# Recognizing a loop-rich surface on a Kushneria diphosphokinase

A protein surface made largely of loops poses a mixed chemical problem. Backbone groups, charged side chains and nonpolar patches lie close together, and a binder must cover them while repaying the polar groups for the water they lose. The surface considered here belongs to 2-amino-4-hydroxy-6-hydroxymethyldihydropteridine diphosphokinase from Kushneria, an enzyme of folate biosynthesis. Every structure and outcome below is computed, and none is measured.

Target sequence: MAFVLFSLGSNAHRHQRIEAALTALHDAFGELLISRVFESHPVGFDSPCNFYNLVVGASCPWPVARLNQWCKQVERDNGRDHSAPKFSSRALDIDILCVDDLTGCVDGVSLPREEIAYNAFVLRPLAESFGDYRHPGTNKSYRELWETFDVDSQTLWPVTFDWQGQRISTNAPFQTATLTPARIR

Starting binder, a helical miniprotein of 89 residues: EKHDINAATKYQDELIAAMDKYGISYDKFMDRIYDVMEEKGPENITVEDWLRVGAEFIKQHPEAAPELNKAIALYGKQVALFYKEKAAQ

This is the structural model for those sequences.
């Protein structure tokens, strides 16, 4: 049994696909710890549409290889409409960020995920809702990593988001006080 | 004319704000736009497609039509330019 942090993201049918990912995670692992949902402008040239992103924590009894295969299957189930290959959508991303304190390449998965250090849409939800958890590679808390992050380089903002009749995210501005992630049993 | 990411960002923000002002769901509107793009191919979407989808939502809010049609056309043009340019690469 390991504690896993996931990054979820979507820029097409994003409310539906984030809901589907949360439901899949809940069905598989039960209790979820869920950050707020953040919106951001796309980075690079892959899409003209804003993203939603969030972080989810769950306890997972599976080996990393099985967990990775499962994440890819959920992505396929939620990104497979009829895109031409040239414009195939990455409508849902589910990325493994951390599995306990594991470091290095585990079953083909690089842990902790490098994006934590440079993508605000990953680090911001981590710092806000998992701020006392420690990053395996640096031994710094996510709050500490955020304190030195160049916040002006990547703009994002929290949004209201409901799932299964519950408000799991509000658009209130970020506060310096630590926020407890939403707990969905 | 060419896709301008700064204009696209501005126009997306303005469209979201305009829809929120009239209680229209931006995400439901975009779901319909995504359906059109999937049907026609993203490189074939036109500003007219965007305005046609918008009319379905504005029907319940006729007072919103001047503001929303302008915002929809501005952002819709940037998205159409993006996919045309991407297809040409």
């Amino acid at each position: 049994m390991a504690f896993v942090l996931f990054s979820l993201g979507s820029n097409a049918h994003r409310h539906q696909r984030i809901e589907a990912a949360l439901t899949a995670l809940h069905d598989a692992f039960g209790e979820l710890l869920i950050s707020r949902v953040f919106e951001s402008h796309p980075v690079g040239f892959d899409s003209p549409c804003n993203f939603y992103n969030l972080v989810v924590g769950a306890s997972c009894p599976w080996p990393v290889a099985r967990l990775n295969q499962w994440c890819k299957q959920v992505e396929r189930d939620n990104g497979r409409d009829h895109s031409a290959p040239k414009f195939s959508s990455r409508a849902l991303d589910i990325d493994i960020l951390c599995v306990d304190d594991l470091t290095g390449c585990v079953d083909g998965v690089s842990l902790p995920r490098e994006e934590i250090a440079y993508n605000a849409f990953v680090l911001r939800p981590l710092a806000e809702s998992f701020g006392d958890y420690r990053h395996p590679g640096t031994n710094k808390s996510y709050r500490e990593l955020w304190e030195t992050f160049d916040v002006d380089s990547q703009t994002l903002w929290p949004v209201t988001f409901d799932w299964q009749g519950q408000r799991i995210s509000t658009n209130a501005p970020f506060q310096t006080a630590t926020l407890t992630p939403a707990r969905i049993r | 004319e060419k896709h301008d990411i700064n204009a696209a960002t501005k126009y997306q923000d303005e469209l979201i704000a305009a829809m929120d002002k009239y209680g229209i769901s931006y995400d439901k509107f975009m779901d319909r736009i995504y359906d059109v793009m999937e049907e026609k191919g993203p490189e074939n979407i036109t500003v007219e497609d965007w305005l046609r989808v918008g009319a379905e939502f504005i029907k319940q809010h006729p007072e919103a039509a001047p503001e929303l049609n302008k915002a929809i056309a501005l952002y819709g043009k940037q998205v159409a330019l993006f996919y045309k340019e991407k297809a040409a690469q």

At the outset, the binder's first helix lies against target H41, C49 and N50, its second against the target stretch from N11 to R14, and its fourth against the target loop around P48. Each variant adds one mutation to the working design, the best binder up to that point, and is compared with it.

## 1. A8N

Binder A8, in the first helix, has no steady contact with the target. The predicted verdict on A8N is a severely impaired binder. The variant cannot be placed on the target with confidence, so contacts offer no explanation. Asparagine favors helices less than alanine does and may unsettle this one. The starting binder remains the working design.

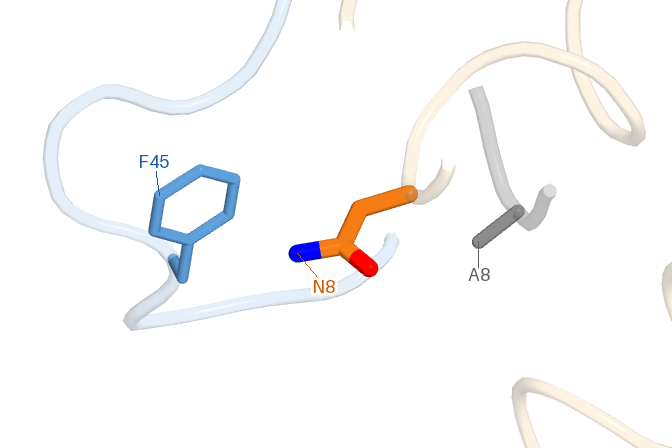
A8N near target F45, with the old side chain in gray, the new one in orange and the target in blue. Each close-up shows one of several predicted models, with close polar atoms joined by dashes; the discussion ignores those that don't recur across predictions.

## 2. A88V

Binder A88 sits at the end of the fourth helix and makes no lasting target contact. With A88V, predicted binding stays about where it was. Valine also remains clear of the target, which probably makes its extra bulk irrelevant. The mutation is not kept.

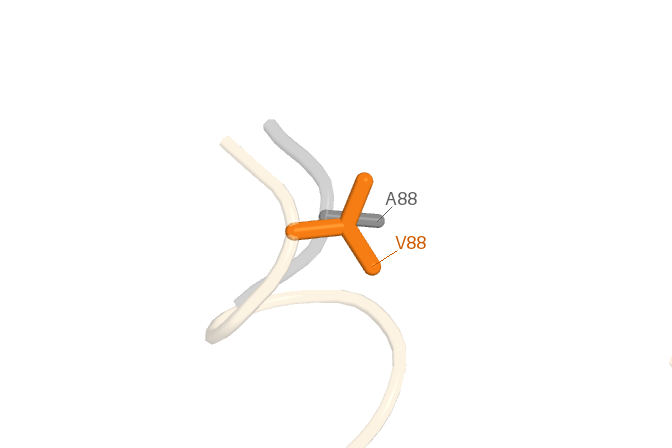
A88V, with no target residue close enough to be drawn.

## 3. H3F

Binder H3 lies in the N-terminal loop, without a regular partner on the target. Carrying H3F, the binder is predicted to bind more readily. The phenylalanine packs against target P48, and binder E38 no longer lies close to the like charge of target D81. Aromatic faces pair well with proline rings, so the new packing is a plausible cause, perhaps helped by reduced repulsion. H3F enters the working design.

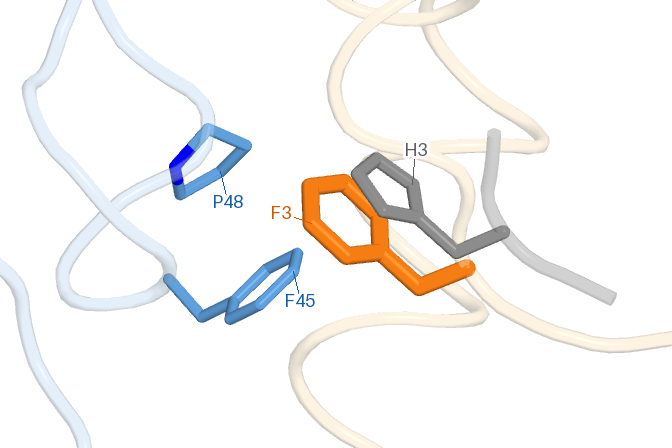
H3F beside target F45 and P48.

## 4. Q12Y

Binder Q12, in the first helix, rests against target C49 and N50 and hydrogen-bonds to the N50 backbone. The Q12Y variant's modelled grip is far looser than before. Tyrosine hydrogen-bonds to target R14 and E39 and packs on E39 and N50, but the backbone bond is gone, and binder D13 loses its hold on target H41. The bulky ring seems to gain its partners at the cost of the helix's original fit. Q12 stays.

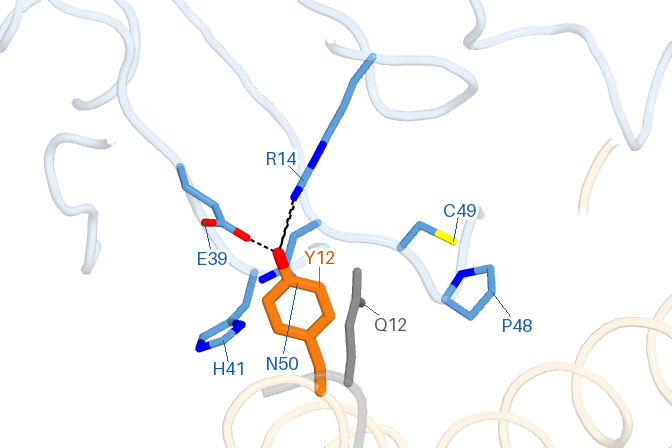
Q12Y among target R14, E39, H41, P48, C49 and N50.

## 5. Y34I

Binder Y34, in the second helix, lies against target A12 and H13 and hydrogen-bonds to the backbone of target N11. For Y34I, the predicted outcome is a large loss of affinity. Isoleucine touches target A12, C49 and F87, but no longer N11 or H13. The whole binder shifts, taking its F3 from target P48 to F45 and breaking the bond from its Q12 to the target N50 backbone. A short, branched side chain probably cannot seat the helix as a flat ring does. The mutation is discarded.

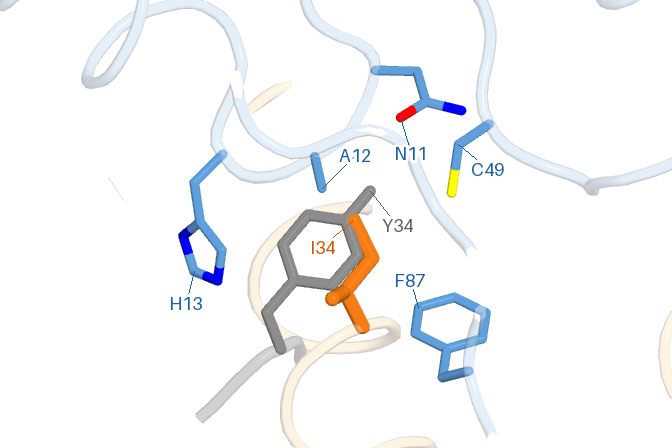
Y34I with target N11, A12, H13, C49 and F87.

## 6. P42E

Binder P42 occupies the loop after the second helix and, in the current working design, has no steady target contact. Once P42E is introduced, binding is expected to stay about level. Glutamate packs against target F87, while binder A87 loses contact with that ring. One peripheral contact appears to replace another, and the working design is unchanged.

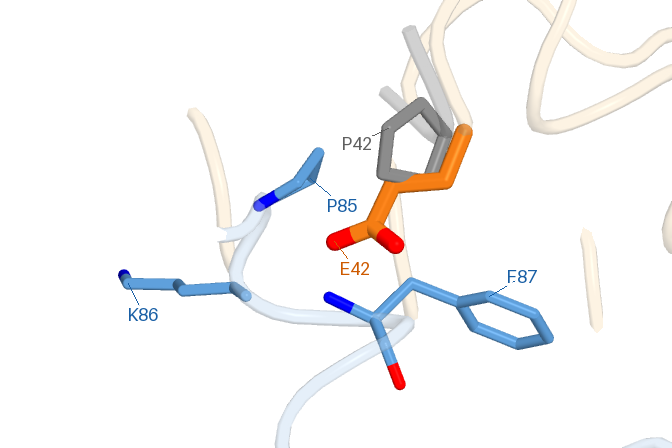
P42E near target P85, K86 and F87.

## 7. P42W

The same binder proline, lacking a steady partner, now becomes tryptophan. The predicted verdict on P42W is a roughly equivalent binder. The indole reaches target A84 and F87, and binder Y83 gains contact with target P48, but binder A87 again leaves target F87. Since an acid and a large aromatic fare alike, this loop position probably contributes little. P42 is retained.

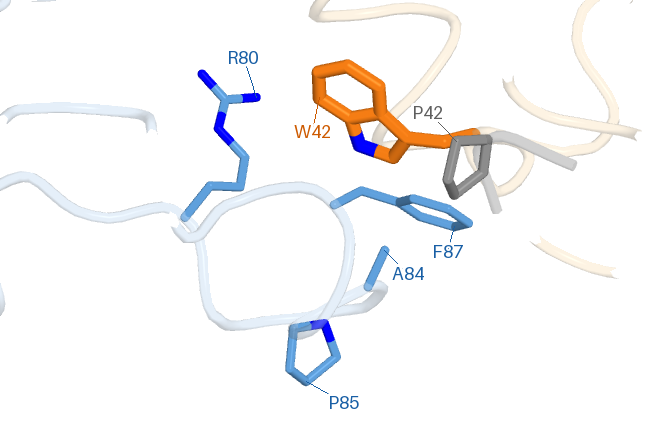
P42W near target R80, A84, P85 and F87.

## 8. I16E

Binder I16, in the first helix, only grazes target E39 and N50. When it comes to I16E, predicted binding gets better. Glutamate forms a salt bridge with target R14. Binder D13 also gains a hydrogen bond to target N50 and binder D27 packs against target Y52, although binder Q12 leaves target C49. Both E16 and D13 of the binder now lie near the negative charge of target E39, but the new polar pairings evidently outweigh that cost. I16E joins H3F in the working design.

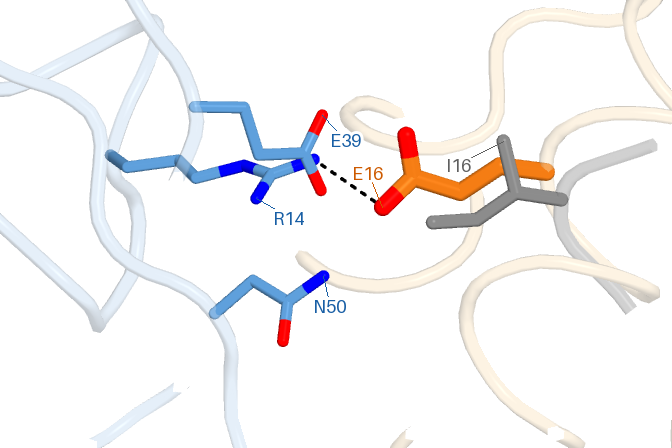
I16E with target R14, E39 and N50.

## 9. F3Y

Binder F3 rests on target P48. With F3Y, the binder is predicted to bind much as before. Tyrosine keeps the proline contact, while binder I5 loses touch with target F45. The shared six-membered ring seems to do the work, with no evident benefit from the hydroxyl. F3 stays.

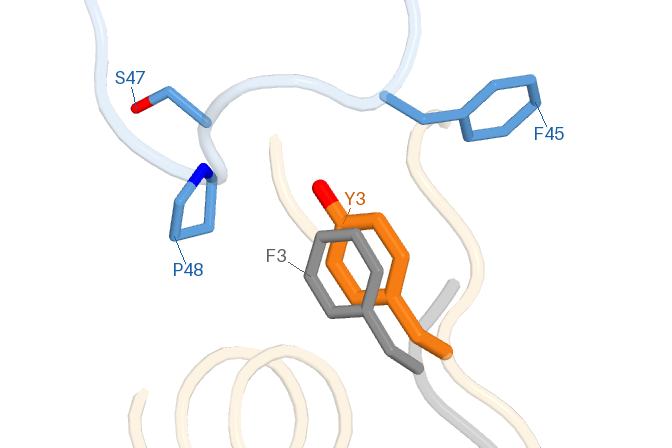
F3Y beside target F45, S47 and P48.

## 10. Q12Y alongside E16

Q12Y is now made in a design carrying E16, where binder Q12 packs against target N50 and bonds to its backbone. The variant's computed grip is much looser than that of the working design. Tyrosine hydrogen-bonds to target R14 and touches C49 and N50, but again lacks the backbone bond. Binder T9 also leaves target P42, and binder D27 stops packing on target R14 and Y52. The similar result in both backgrounds suggests that the ring itself fits poorly. The mutation is dropped.

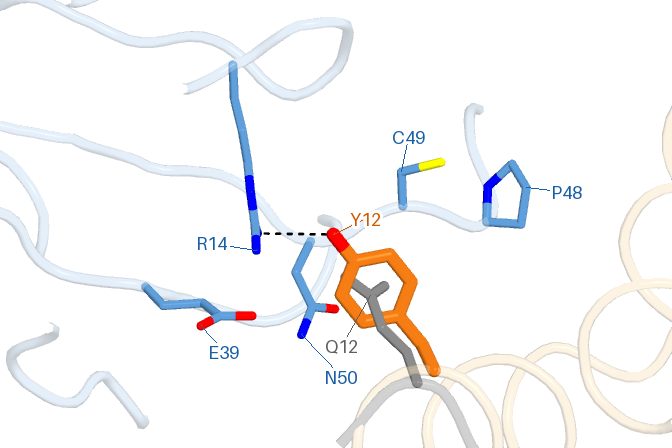
Q12Y among target R14, E39, P48, C49 and N50.

## 11. D13L

Binder D13, in the first helix, hydrogen-bonds to target H41 and N50 while lying close to the like-charged target E39. The prediction for D13L is a large loss of affinity. Leucine packs on target W157 but can make neither hydrogen bond, and binder T9 and D27 lose packing contacts as well. Those bonds are apparently worth more than removing the repulsion and adding a nonpolar contact. D13 is retained.

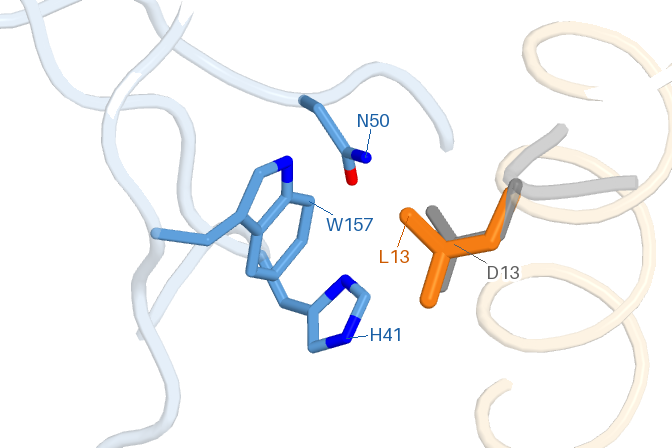
D13L with target H41, N50 and W157.

## 12. F82L

Binder F82, in the fourth helix, lies across target D46, S47 and P48. Once F82L is made, binding is expected to fall sharply relative to the working design. No reliable arrangement of the complex emerges, so the new contacts are unknown. Leucine is still hydrophobic, which suggests that this target loop needs the breadth of an aromatic face. F82 stays.

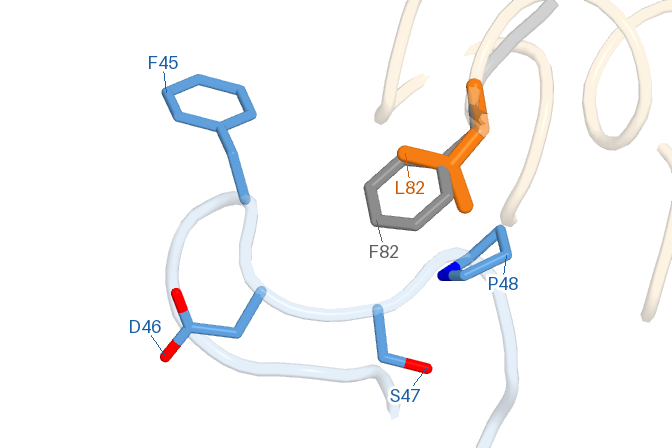
F82L with target F45, D46, S47 and P48, the variant being superimposed on the earlier design's pose.

## 13. Q12N

Q12N shortens by one methylene the binder side chain that bonds to the backbone of target N50. The predicted verdict is an impaired binder. Asparagine only brushes target P48 and N50 and makes no backbone bond, while binder D13 loses its own bond to N50. Together with the tyrosine variants, this suggests that the position needs an amide held at glutamine's reach. Q12 is kept.

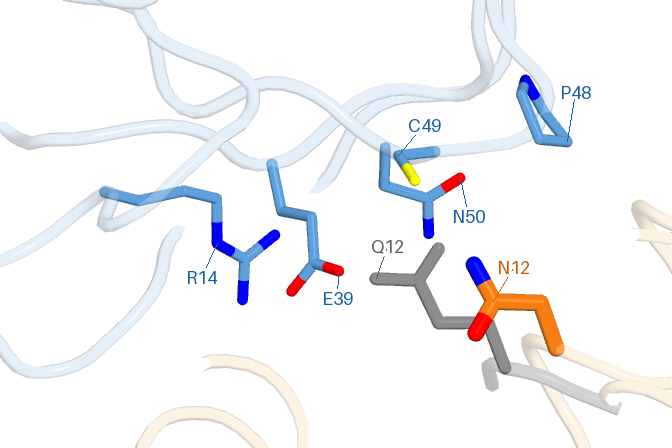
Q12N among target R14, E39, P48, C49 and N50.

## 14. D13E

D13E preserves the charge but lengthens the binder side chain that bonds to target H41 and N50. With this mutation, predicted binding gets far worse. The model finds no trustworthy placement for the variant, so any reason is tentative. Leucine removes the carboxylate and glutamate moves it, and both results fit a need for that group just where aspartate puts it. D13 remains.

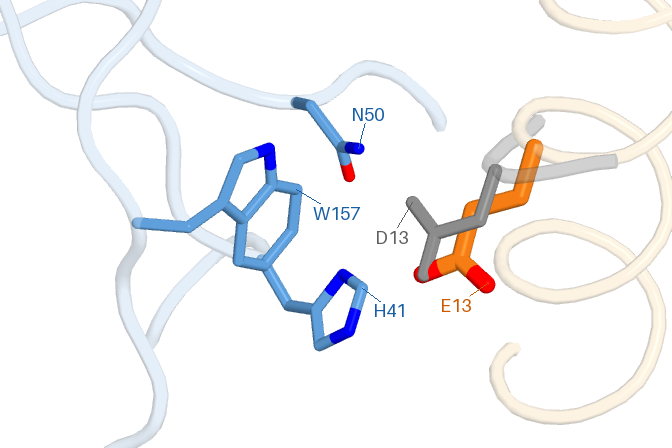
D13E with target H41, N50 and W157.

## 15. D35N

Binder D35, in the second helix, makes only glancing contact with target H13. Carrying D35N, the binder is predicted to bind about as readily as before. However, it adopts a different pose, in which the asparagine skims target P85. The level result therefore compares different arrangements and says little about the value of this charge. The mutation is not adopted.

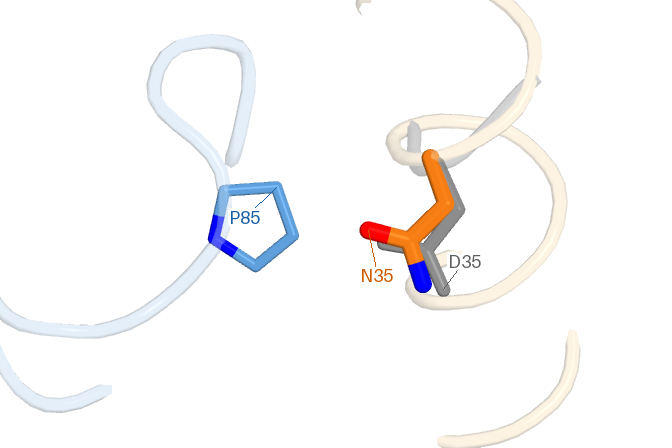
D35N near target P85, with the old binder superimposed on the variant's pose.

## 16. V79D

Binder V79, in the fourth helix, packs against target P48. The V79D variant's predicted grip is looser than before. Aspartate scarcely reaches target P48 and C49, while binder I5 loses target F45 and binder D31 loses target Q16. A carboxylate is costly to strip of water, and the proline ring offers it no hydrogen bond in return, which probably explains the loss. V79 stays.

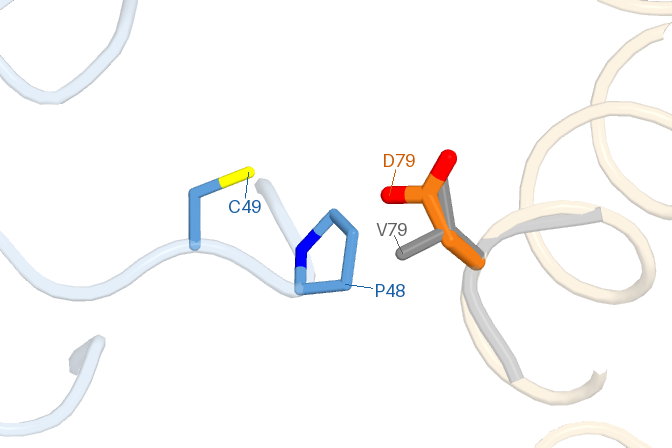
V79D beside target P48 and C49.

## 17. Y34F

Binder Y34 now touches target A12, H13 and F87, with its hydroxyl bonded to the target N11 backbone. The predicted outcome for Y34F is a gain of affinity. Phenylalanine gives up that bond and the F87 contact, keeps A12 and H13, and packs on target C49. Elsewhere, binder D27 stops packing against target Y52. Since isoleucine also lacks the hydroxyl yet fares much worse, the ring appears to be the essential part. The hydroxyl's bond may not repay the cost of burying it. Y34F enters the working design.

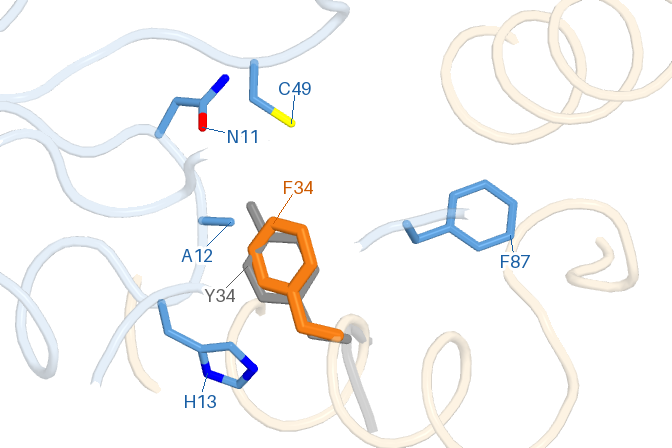
Y34F with target N11, A12, H13, C49 and F87.

## 18. E43S

Binder E43, in the loop after the second helix, leans on target F87. Once E43S is made, binding is expected to stay about level with the working design. Serine has no steady target contact, so the lost packing probably contributes little, in keeping with the variants at neighboring binder position 42. E43 is retained.

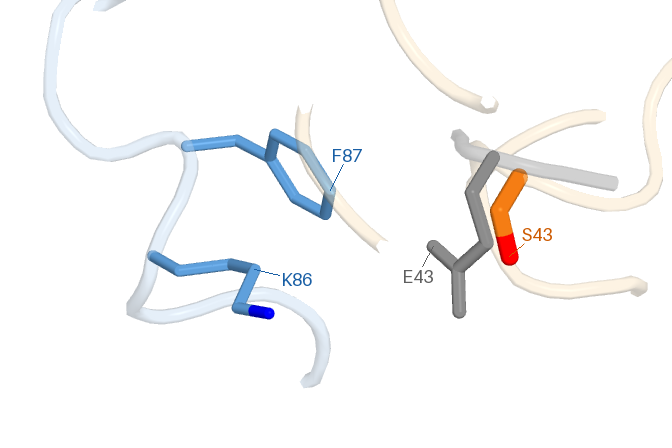
E43S near target K86 and F87.

## What this target wants from a binder

The best design carries H3F, I16E and Y34F. It is predicted to bind far better than the starting binder, and its interface is modelled with confidence.

Final sequence: EKFDINAATKYQDELEAAMDKYGISYDKFMDRIFDVMEEKGPENITVEDWLRVGAEFIKQHPEAAPELNKAIALYGKQVALFYKEKAAQ

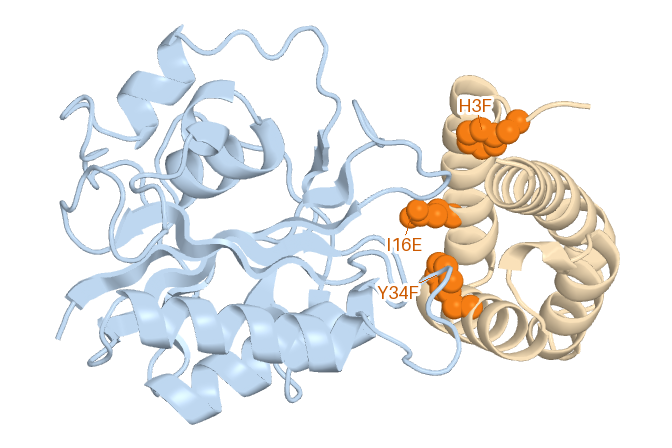
The final complex, with the target in pale blue, the binder in pale orange and the side chains that differ from the start as orange spheres.

Around target P48, the predictions favor nonpolar and aromatic surfaces: phenylalanine or tyrosine at binder position 3, valine at 79 and phenylalanine at 82. Against target A12, H13 and C49, they favor phenylalanine at binder position 34 over tyrosine, and either ring over isoleucine.

Along the binder's first helix, they favor polar groups of exact length. Binder Q12 reaches the target N50 backbone, binder D13 bonds to target H41 and N50, and binder E16 pairs with target R14. Further modelled hydrogen bonds join binder D27 to target Y52, binder D31 to target H13 and Q16, and binder Y75 to the target P48 backbone, although no variant tests their worth. Binder positions 42, 43 and 88 appear tolerant and offer no gain from the mutations tried.

The predictions argue against resizing binder Q12 or D13, trading the rings at 34 or 82 for aliphatic side chains, placing an acid at 79, and putting asparagine at 8, even though the alanine there has no steady target contact.